Engineer: The binder covers exposed strand edges and the hydrophobic surface between them on a bacterial ATPase AAA-type core domain-containing protein.

The target is: MDTSVIIETSHLTKAYDGHVVVKDLSFQIREGETFGFLGPNGAGAFSRGMKQRLGIAEVLIKEPKIIFFDEPTLGLDPDGAIKLIELIQSLNRERHITVLLSSHHLHHVQKISHRVGIMISGSLVAQGTIHDLAREKFGIGEKEYSLEEVYMKYFQEA

The starting 93-residue minibinder is: RRLSPLSAIKFAMVQALVGAANGGARGVRVRKESDDVLVIDEDLDDPDDETRFTLVIRGRRSIFANVRTSPDEPVPTLIEVDPAEGTVTARRL

In silico complex, binder last:
Amino acid sequence: MDTSVIIETSHLTKAYDGHVVVKDLSFQIREGETFGFLGPNGAGAFSRGMKQRLGIAEVLIKEPKIIFFDEPTLGLDPDGAIKLIELIQSLNRERHITVLLSSHHLHHVQKISHRVGIMISGSLVAQGTIHDLAREKFGIGEKEYSLEEVYMKYFQEA
Amino acid sequence: RRLSPLSAIKFAMVQALVGAANGGARGVRVRKESDDVLVIDEDLDDPDDETRFTLVIRGRRSIFANVRTSPDEPVPTLIEVDPAEGTVTARRL
Repeated sequence: MDTSVIIETSHLTKAYDGHVVVKDLSFQIREGETFGFLGPNGAGAFSRGMKQRLGIAEVLIKEPKIIFFDEPTLGLDPDGAIKLIELIQSLNRERHITVLLSSHHLHHVQKISHRVGIMISGSLVAQGTIHDLAREKFGIGEKEYSLEEVYMKYFQEA
Repeated sequence: RRLSPLSAIKFAMVQALVGAANGGARGVRVRKESDDVLVIDEDLDDPDDETRFTLVIRGRRSIFANVRTSPDEPVPTLIEVDPAEGTVTARRL
């Protein structure tokens, strides 16, 4: 086992209301990384609340080693979203906090994630760095691909 | 109310940790593999709920934080995992 791994999930199947929502998902999170799950916004995503900034301060007082963020910028205006993403990035870079992030906003995931997991139809179809995923789909070259370009390629081939 | 696949991953992990914290919820088993590895197995054994997985937490005693995006979110904010003691505790802020 890679000794830098602090969380491992194996064969995660999650059902909700009689339907399998996540199918046989396996992944690892390494200490000090930000791992971003990316996928389409589901029908229930907008049922989440919009006011979480005070909750972050309370969490940080306890000096957590790992923080889970679920759609943290949902419903924020562009300025508020940028500030929150910069805060999450600083928690990882300056305090060395390990971060698990889920989001459907490709630009936010690309900005702060070291590794990403691409979710399509409840399955994890790819995971790794954006560079490695781009290499897999577009080959070796000088062009730097955006996460959007990589995601669309995986989506088209799924 | 509804759970997207993205949210389902986090909720499954948090719910397993909360289940472990209460001395084991239905279908949740906690075992110590070593002083720095804790394993949580979930299998609901329910034909109407096929939730199952294994979660491995590695490291010394640590605090996991779940940042809520809504005051209506049911999951706890803080989870303490102590592999050496084989324990999990959860509390809301």

Analyst: Its first helix lies on that surface, while strands 3 and 4 pair with target strands. All structures and mutation effects here are computed, not measured.

Engineer: What's the predicted binding outcome of Q15->L/R26->P/A65->F?

Analyst: A reduction. Helix residue 15 loses its hydrogen bond to target K14, and loop residue 26 stays off the interface. On strand 4, A65 fits against target V59, P64 and I67. Phenylalanine, perhaps too bulky, meets F68 instead and loses the backbone pairing as the binder shifts.

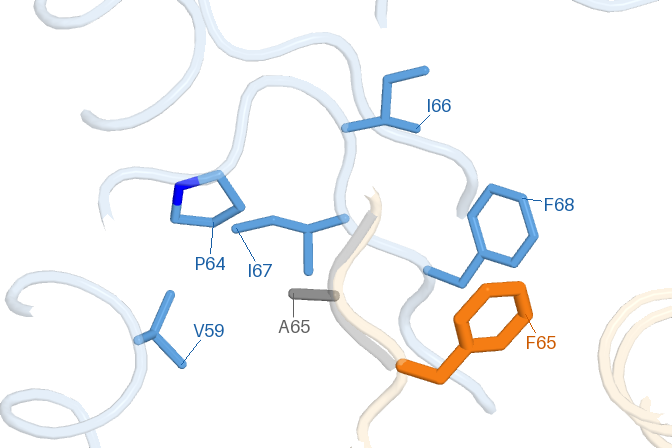
A65->F near target V59, P64, I67 and F68, with the old side chain gray, the new orange and target residues blue. Here and below, any dashes link polar atoms that lie close in one sampled model; a bond that most other predictions lack is treated as absent in the text.

Engineer: In the model, does L93->N tighten or loosen the complex?

Analyst: Neither. The terminal residue trades packing on target V59 for a hydrogen bond to E58, apparently an even exchange.

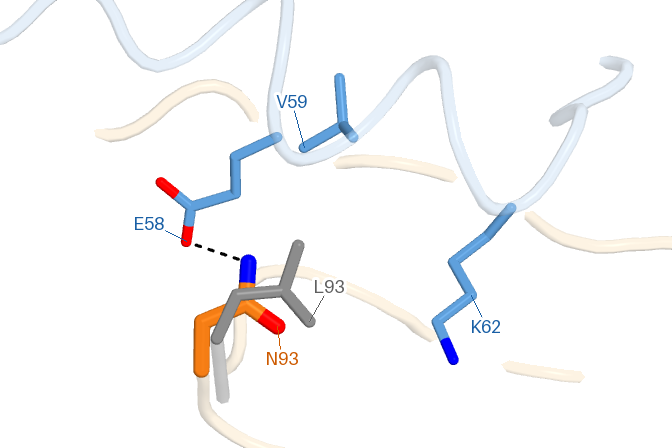
L93->N near target E58, V59 and K62.

Engineer: Does A12->G/L55->D/V67->Y give the target a stronger predicted partner?

Analyst: No, a far weaker one, with a shifted pose. Glycine gives up helix packing on target L12 and K14, and loop residue 67 loses its hold on target F68 and F69. These losses probably outweigh strand 3's new hydrogen bond from D55 to target T9.

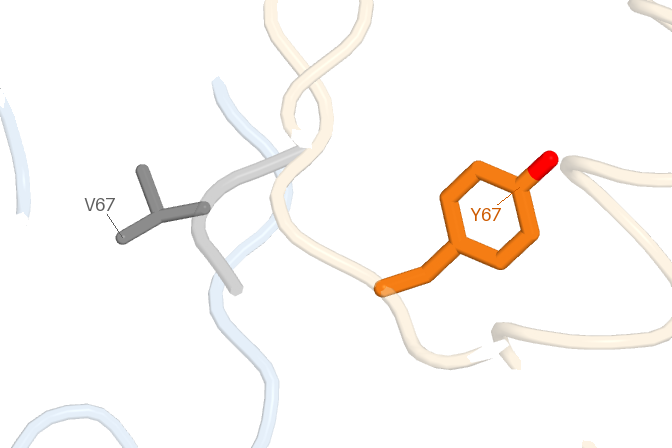
V67->Y, with the old binder overlaid on the new pose and no target residue near enough to draw.

Engineer: Is predicted binding lost with L17->I/I63->S/A65->L?

Analyst: Yes, it declines. Strand 4 keeps its backbone pairing, but S63 swaps packing on target P64 for extra hydrogen bonds. L65 retains alanine's contacts, and helix residue 17 stops grazing target F68. Lost packing may contribute, though no mutation is isolated.

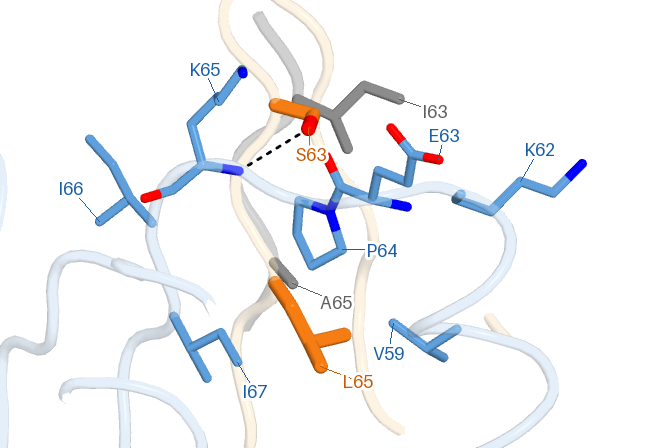
A65->L and I63->S near target V59, P64, K65 and I66.

Engineer: What's the expected outcome of S4->L/L17->T/R58->M?

Analyst: A large reduction. Loop residue L4 packs on target G42, T17 makes no lasting contact, and M58 keeps arginine's contacts on strand 3. These say little about the cause, but the binder moves, pulling its P5 off target V21 and G122 and breaking its S7 hydrogen bond to target D70.

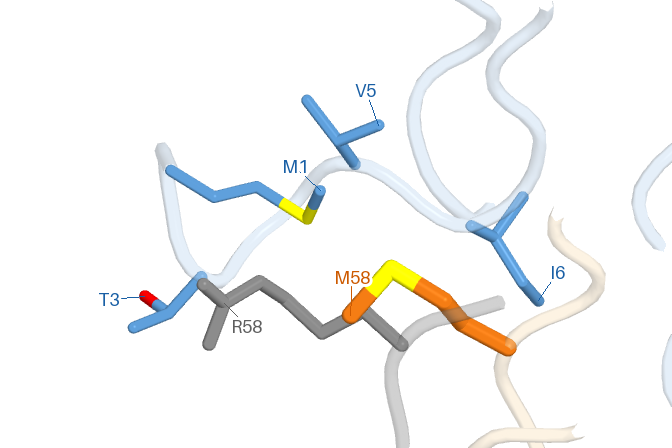
R58->M near target M1, V5 and I6.

Engineer: Does P5->V/L55->Y/I63->P tighten or loosen the modelled complex?

Analyst: It loosens it greatly, leaving no reliable pose to interpret. In the working design, P5 rests on target V21 and G122, L55 only skims the target, and I63 pairs with target K65 and I66. Proline lacks a backbone NH, so it plausibly disrupts that pairing.

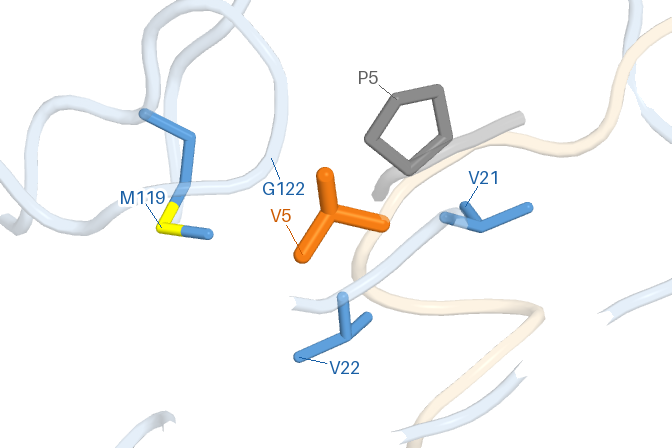
P5->V near target V21, V22, M119 and G122.

Engineer: Does L6->F/I9->V/L55->V make a stronger predicted partner?

Analyst: No, an equivalent one. Both helix positions still pack on target F37, though F6 loses S103 and M119, and V9 loses L25 and M119. V55 remains marginal. Binder K10 gains a salt bridge to target D70, possibly compensating.

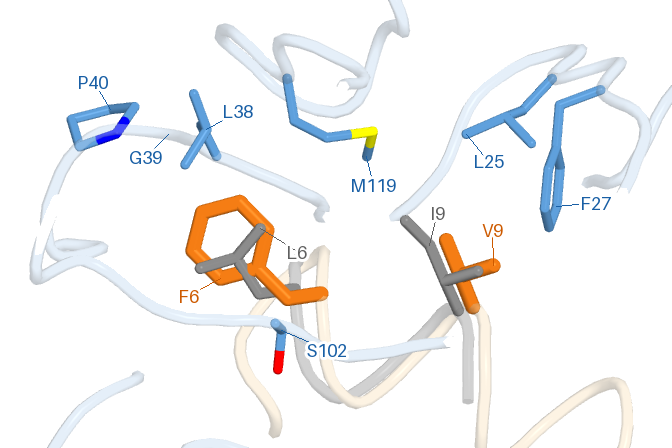
L6->F and I9->V near target L25, F27, S102 and M119.

Engineer: Is modelled binding lost with R61->T?

Analyst: No, it's gained, and this becomes the working design. Arginine has no stable contact, whereas threonine, whose branched side chain suits strands, packs on target I66. Strand 4 appears to slide by one residue, with binder S62 taking over the pairing with target K65 and I66. Binder K10 also forms the salt bridge to target D70.

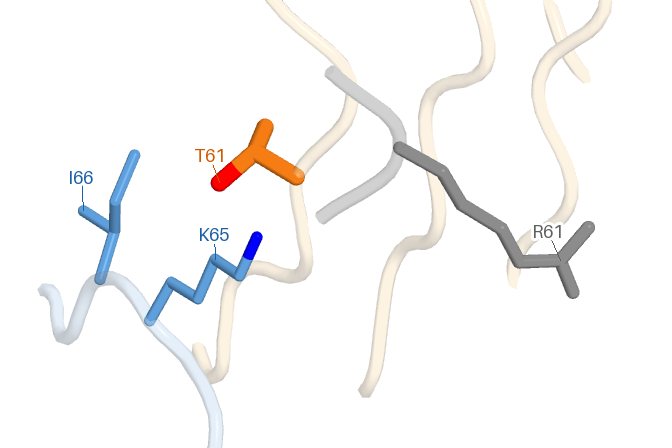
R61->T near target K65 and I66, with the old binder overlaid on the new pose.

Engineer: What's the predicted outcome of E50->Q/S62->N/S70->N?

Analyst: No meaningful shift. Strand residue 50 still pairs with target A15, and 62 with target K65 and I66, as backbone bonds can survive side-chain changes. N62 also reaches target E63 and P64 without evident benefit. Loop residue 70 stays clear.

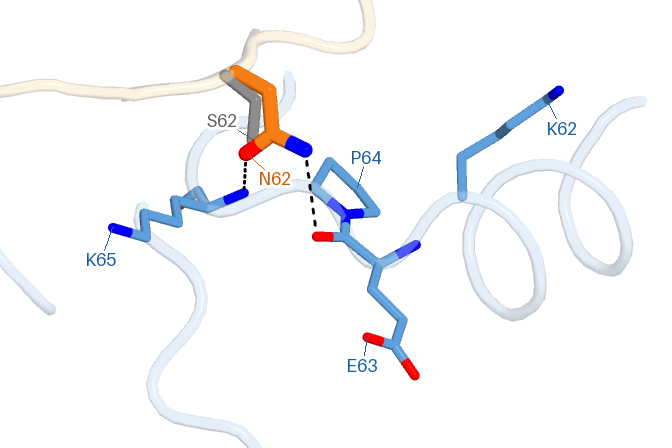
S62->N near target E63, P64 and K65.

Engineer: In the model, does M13->S/T61->Y/I63->L tighten or loosen the complex?

Analyst: It loosens it greatly, and the pose changes. Small, polar serine abandons the helix's packing on target F27, F68 and L100. Y61 moves from target I66 to K65, and L63 no longer packs on target I66 and F68. The combined hydrophobic loss is the likely cause.

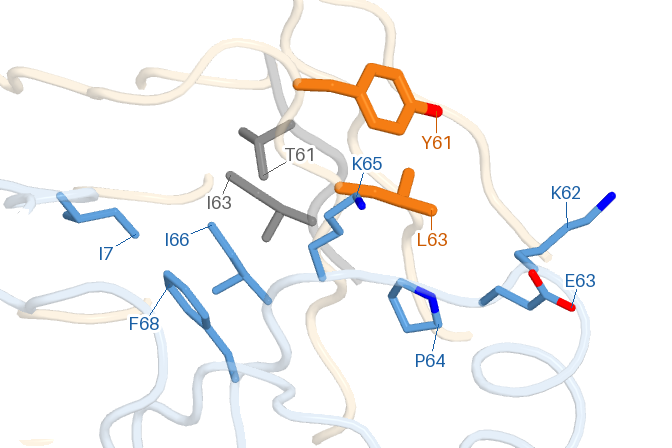
I63->L and T61->Y near target K65, I66 and F68.

Engineer: Does P5->A/D48->E/A65->S give a stronger predicted partner?

Analyst: No, a far weaker one. Residue 5 leaves target V21 and G122 for M119, and polar S65 loses target F68. Loop residue 48 escapes the like charge of target D17, but that relief seems insufficient to offset the lost packing.

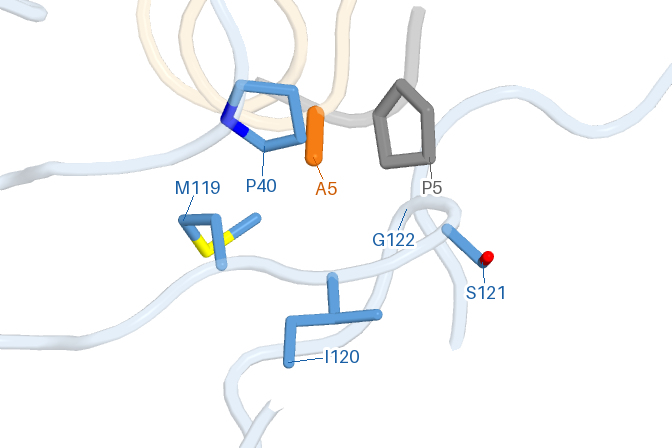
P5->A near target M119 and G122, with the old binder overlaid on the new pose.

Engineer: Is predicted binding lost with K10->F/I63->M/P71->E?

Analyst: No, it's preserved. On the helix, F10 sacrifices the salt bridge to target D70 but spreads onto F37, F68 and L101. M63 keeps target I66 and F68, while loop residue 71 loses target F46. Gains and losses may cancel.

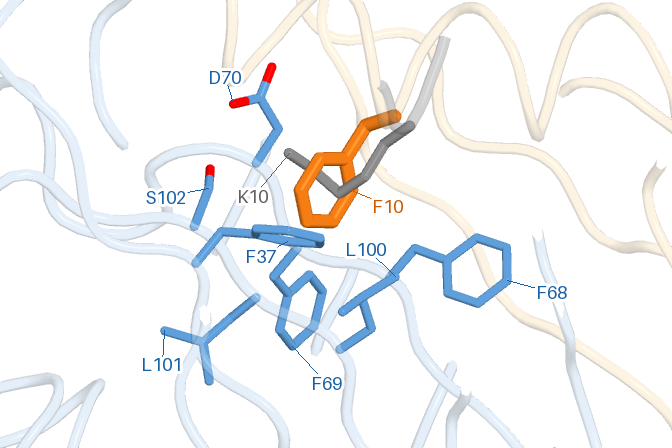
K10->F near target F37, F68, D70 and L100.

Engineer: What's the computed outcome of R2->V/K10->L/P74->R?

Analyst: An improvement, making this the working design. Near the N-terminus, V2 keeps target Y16 but loses H19. L10 packs on target D70, L100 and S102 without a salt bridge, and may suit this largely nonpolar site. Loop residue R74 reaches the backbone of target D70 and E71, forming hydrogen bonds proline cannot. No one mutation can be credited.

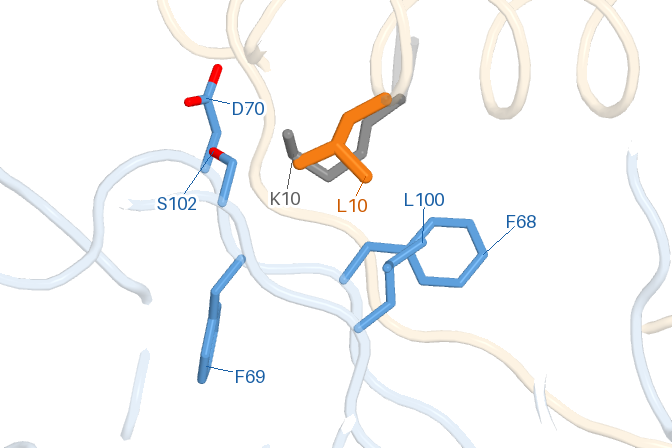
K10->L near target D70, L100 and S102.

Engineer: Does V2->R/M13->L/R52->E tighten or loosen the modelled complex?

Analyst: Neither. R2 regains target H19, and E52 keeps strand 3's backbone bond to target T13. L13 loses target F27 and L100 but holds F68, suggesting that a shorter hydrophobic residue can suffice.

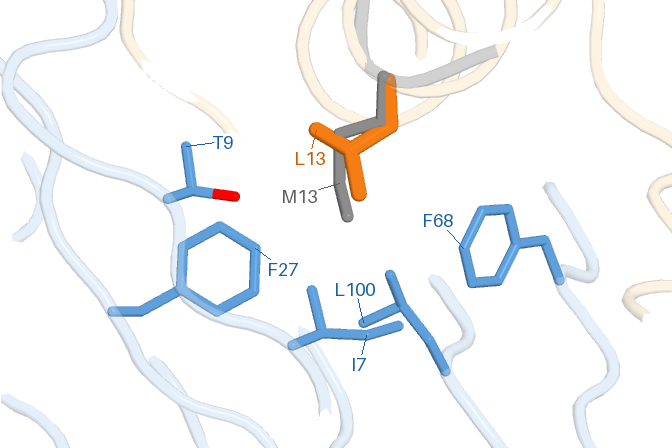
M13->L near target F27, F68 and L100.

Engineer: Does L3->F give a stronger predicted partner?

Analyst: No, an equivalent one. Leucine only brushes target Y16 and V21. Phenylalanine packs on Y16, but this peripheral loop contact seems to add little.

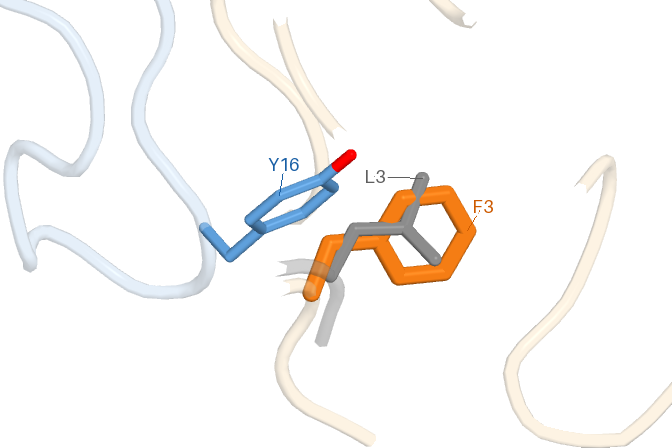
L3->F near target Y16.

Engineer: Which design comes out best?

Analyst: The one carrying R61->T and R2->V/K10->L/P74->R, predicted to bind far better than the start, with a confidently modelled interface.

Its sequence is: RVLSPLSAILFAMVQALVGAANGGARGVRVRKESDDVLVIDEDLDDPDDETRFTLVIRGRTSIFANVRTSPDERVPTLIEVDPAEGTVTARRL

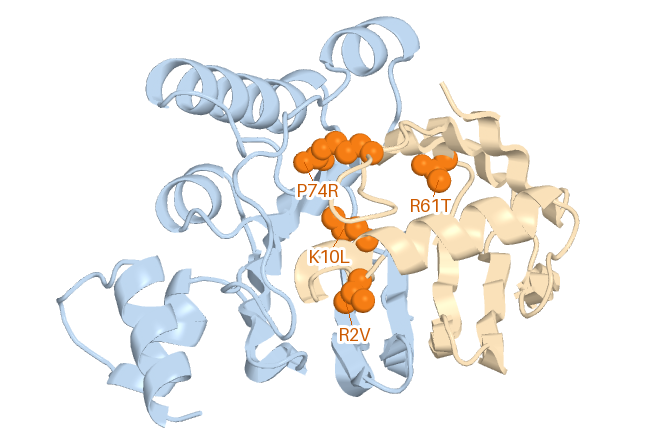
The final complex, with the target pale blue, the binder pale orange and changed side chains as orange spheres.

Engineer: What does this target want from a binder?

Analyst: The predictions favor a hydrophobic helix between two paired strands. Binder positions 6, 9, 10 and 13 use nonpolar side chains to cover target F37, F68, L100 and M119, with P5 against target V21 and S7 hydrogen-bonding to target D70. Strand 3 pairs along target I6 to A15, and strand 4 along K65 to D70. On strand 4, the favored residues are threonine at 61, isoleucine or methionine at 63, phenylalanine at 64 and alanine at 65. Binder R74 adds hydrogen bonds to the target backbone.

Binder positions 3, 50, 52, 62 and 93 look tolerant. The predictions discourage proline in a pairing strand, glycine at 12, serine at 13 or 63, and replacing P5, V67 or A65, though each of these warnings comes from variants with several mutations.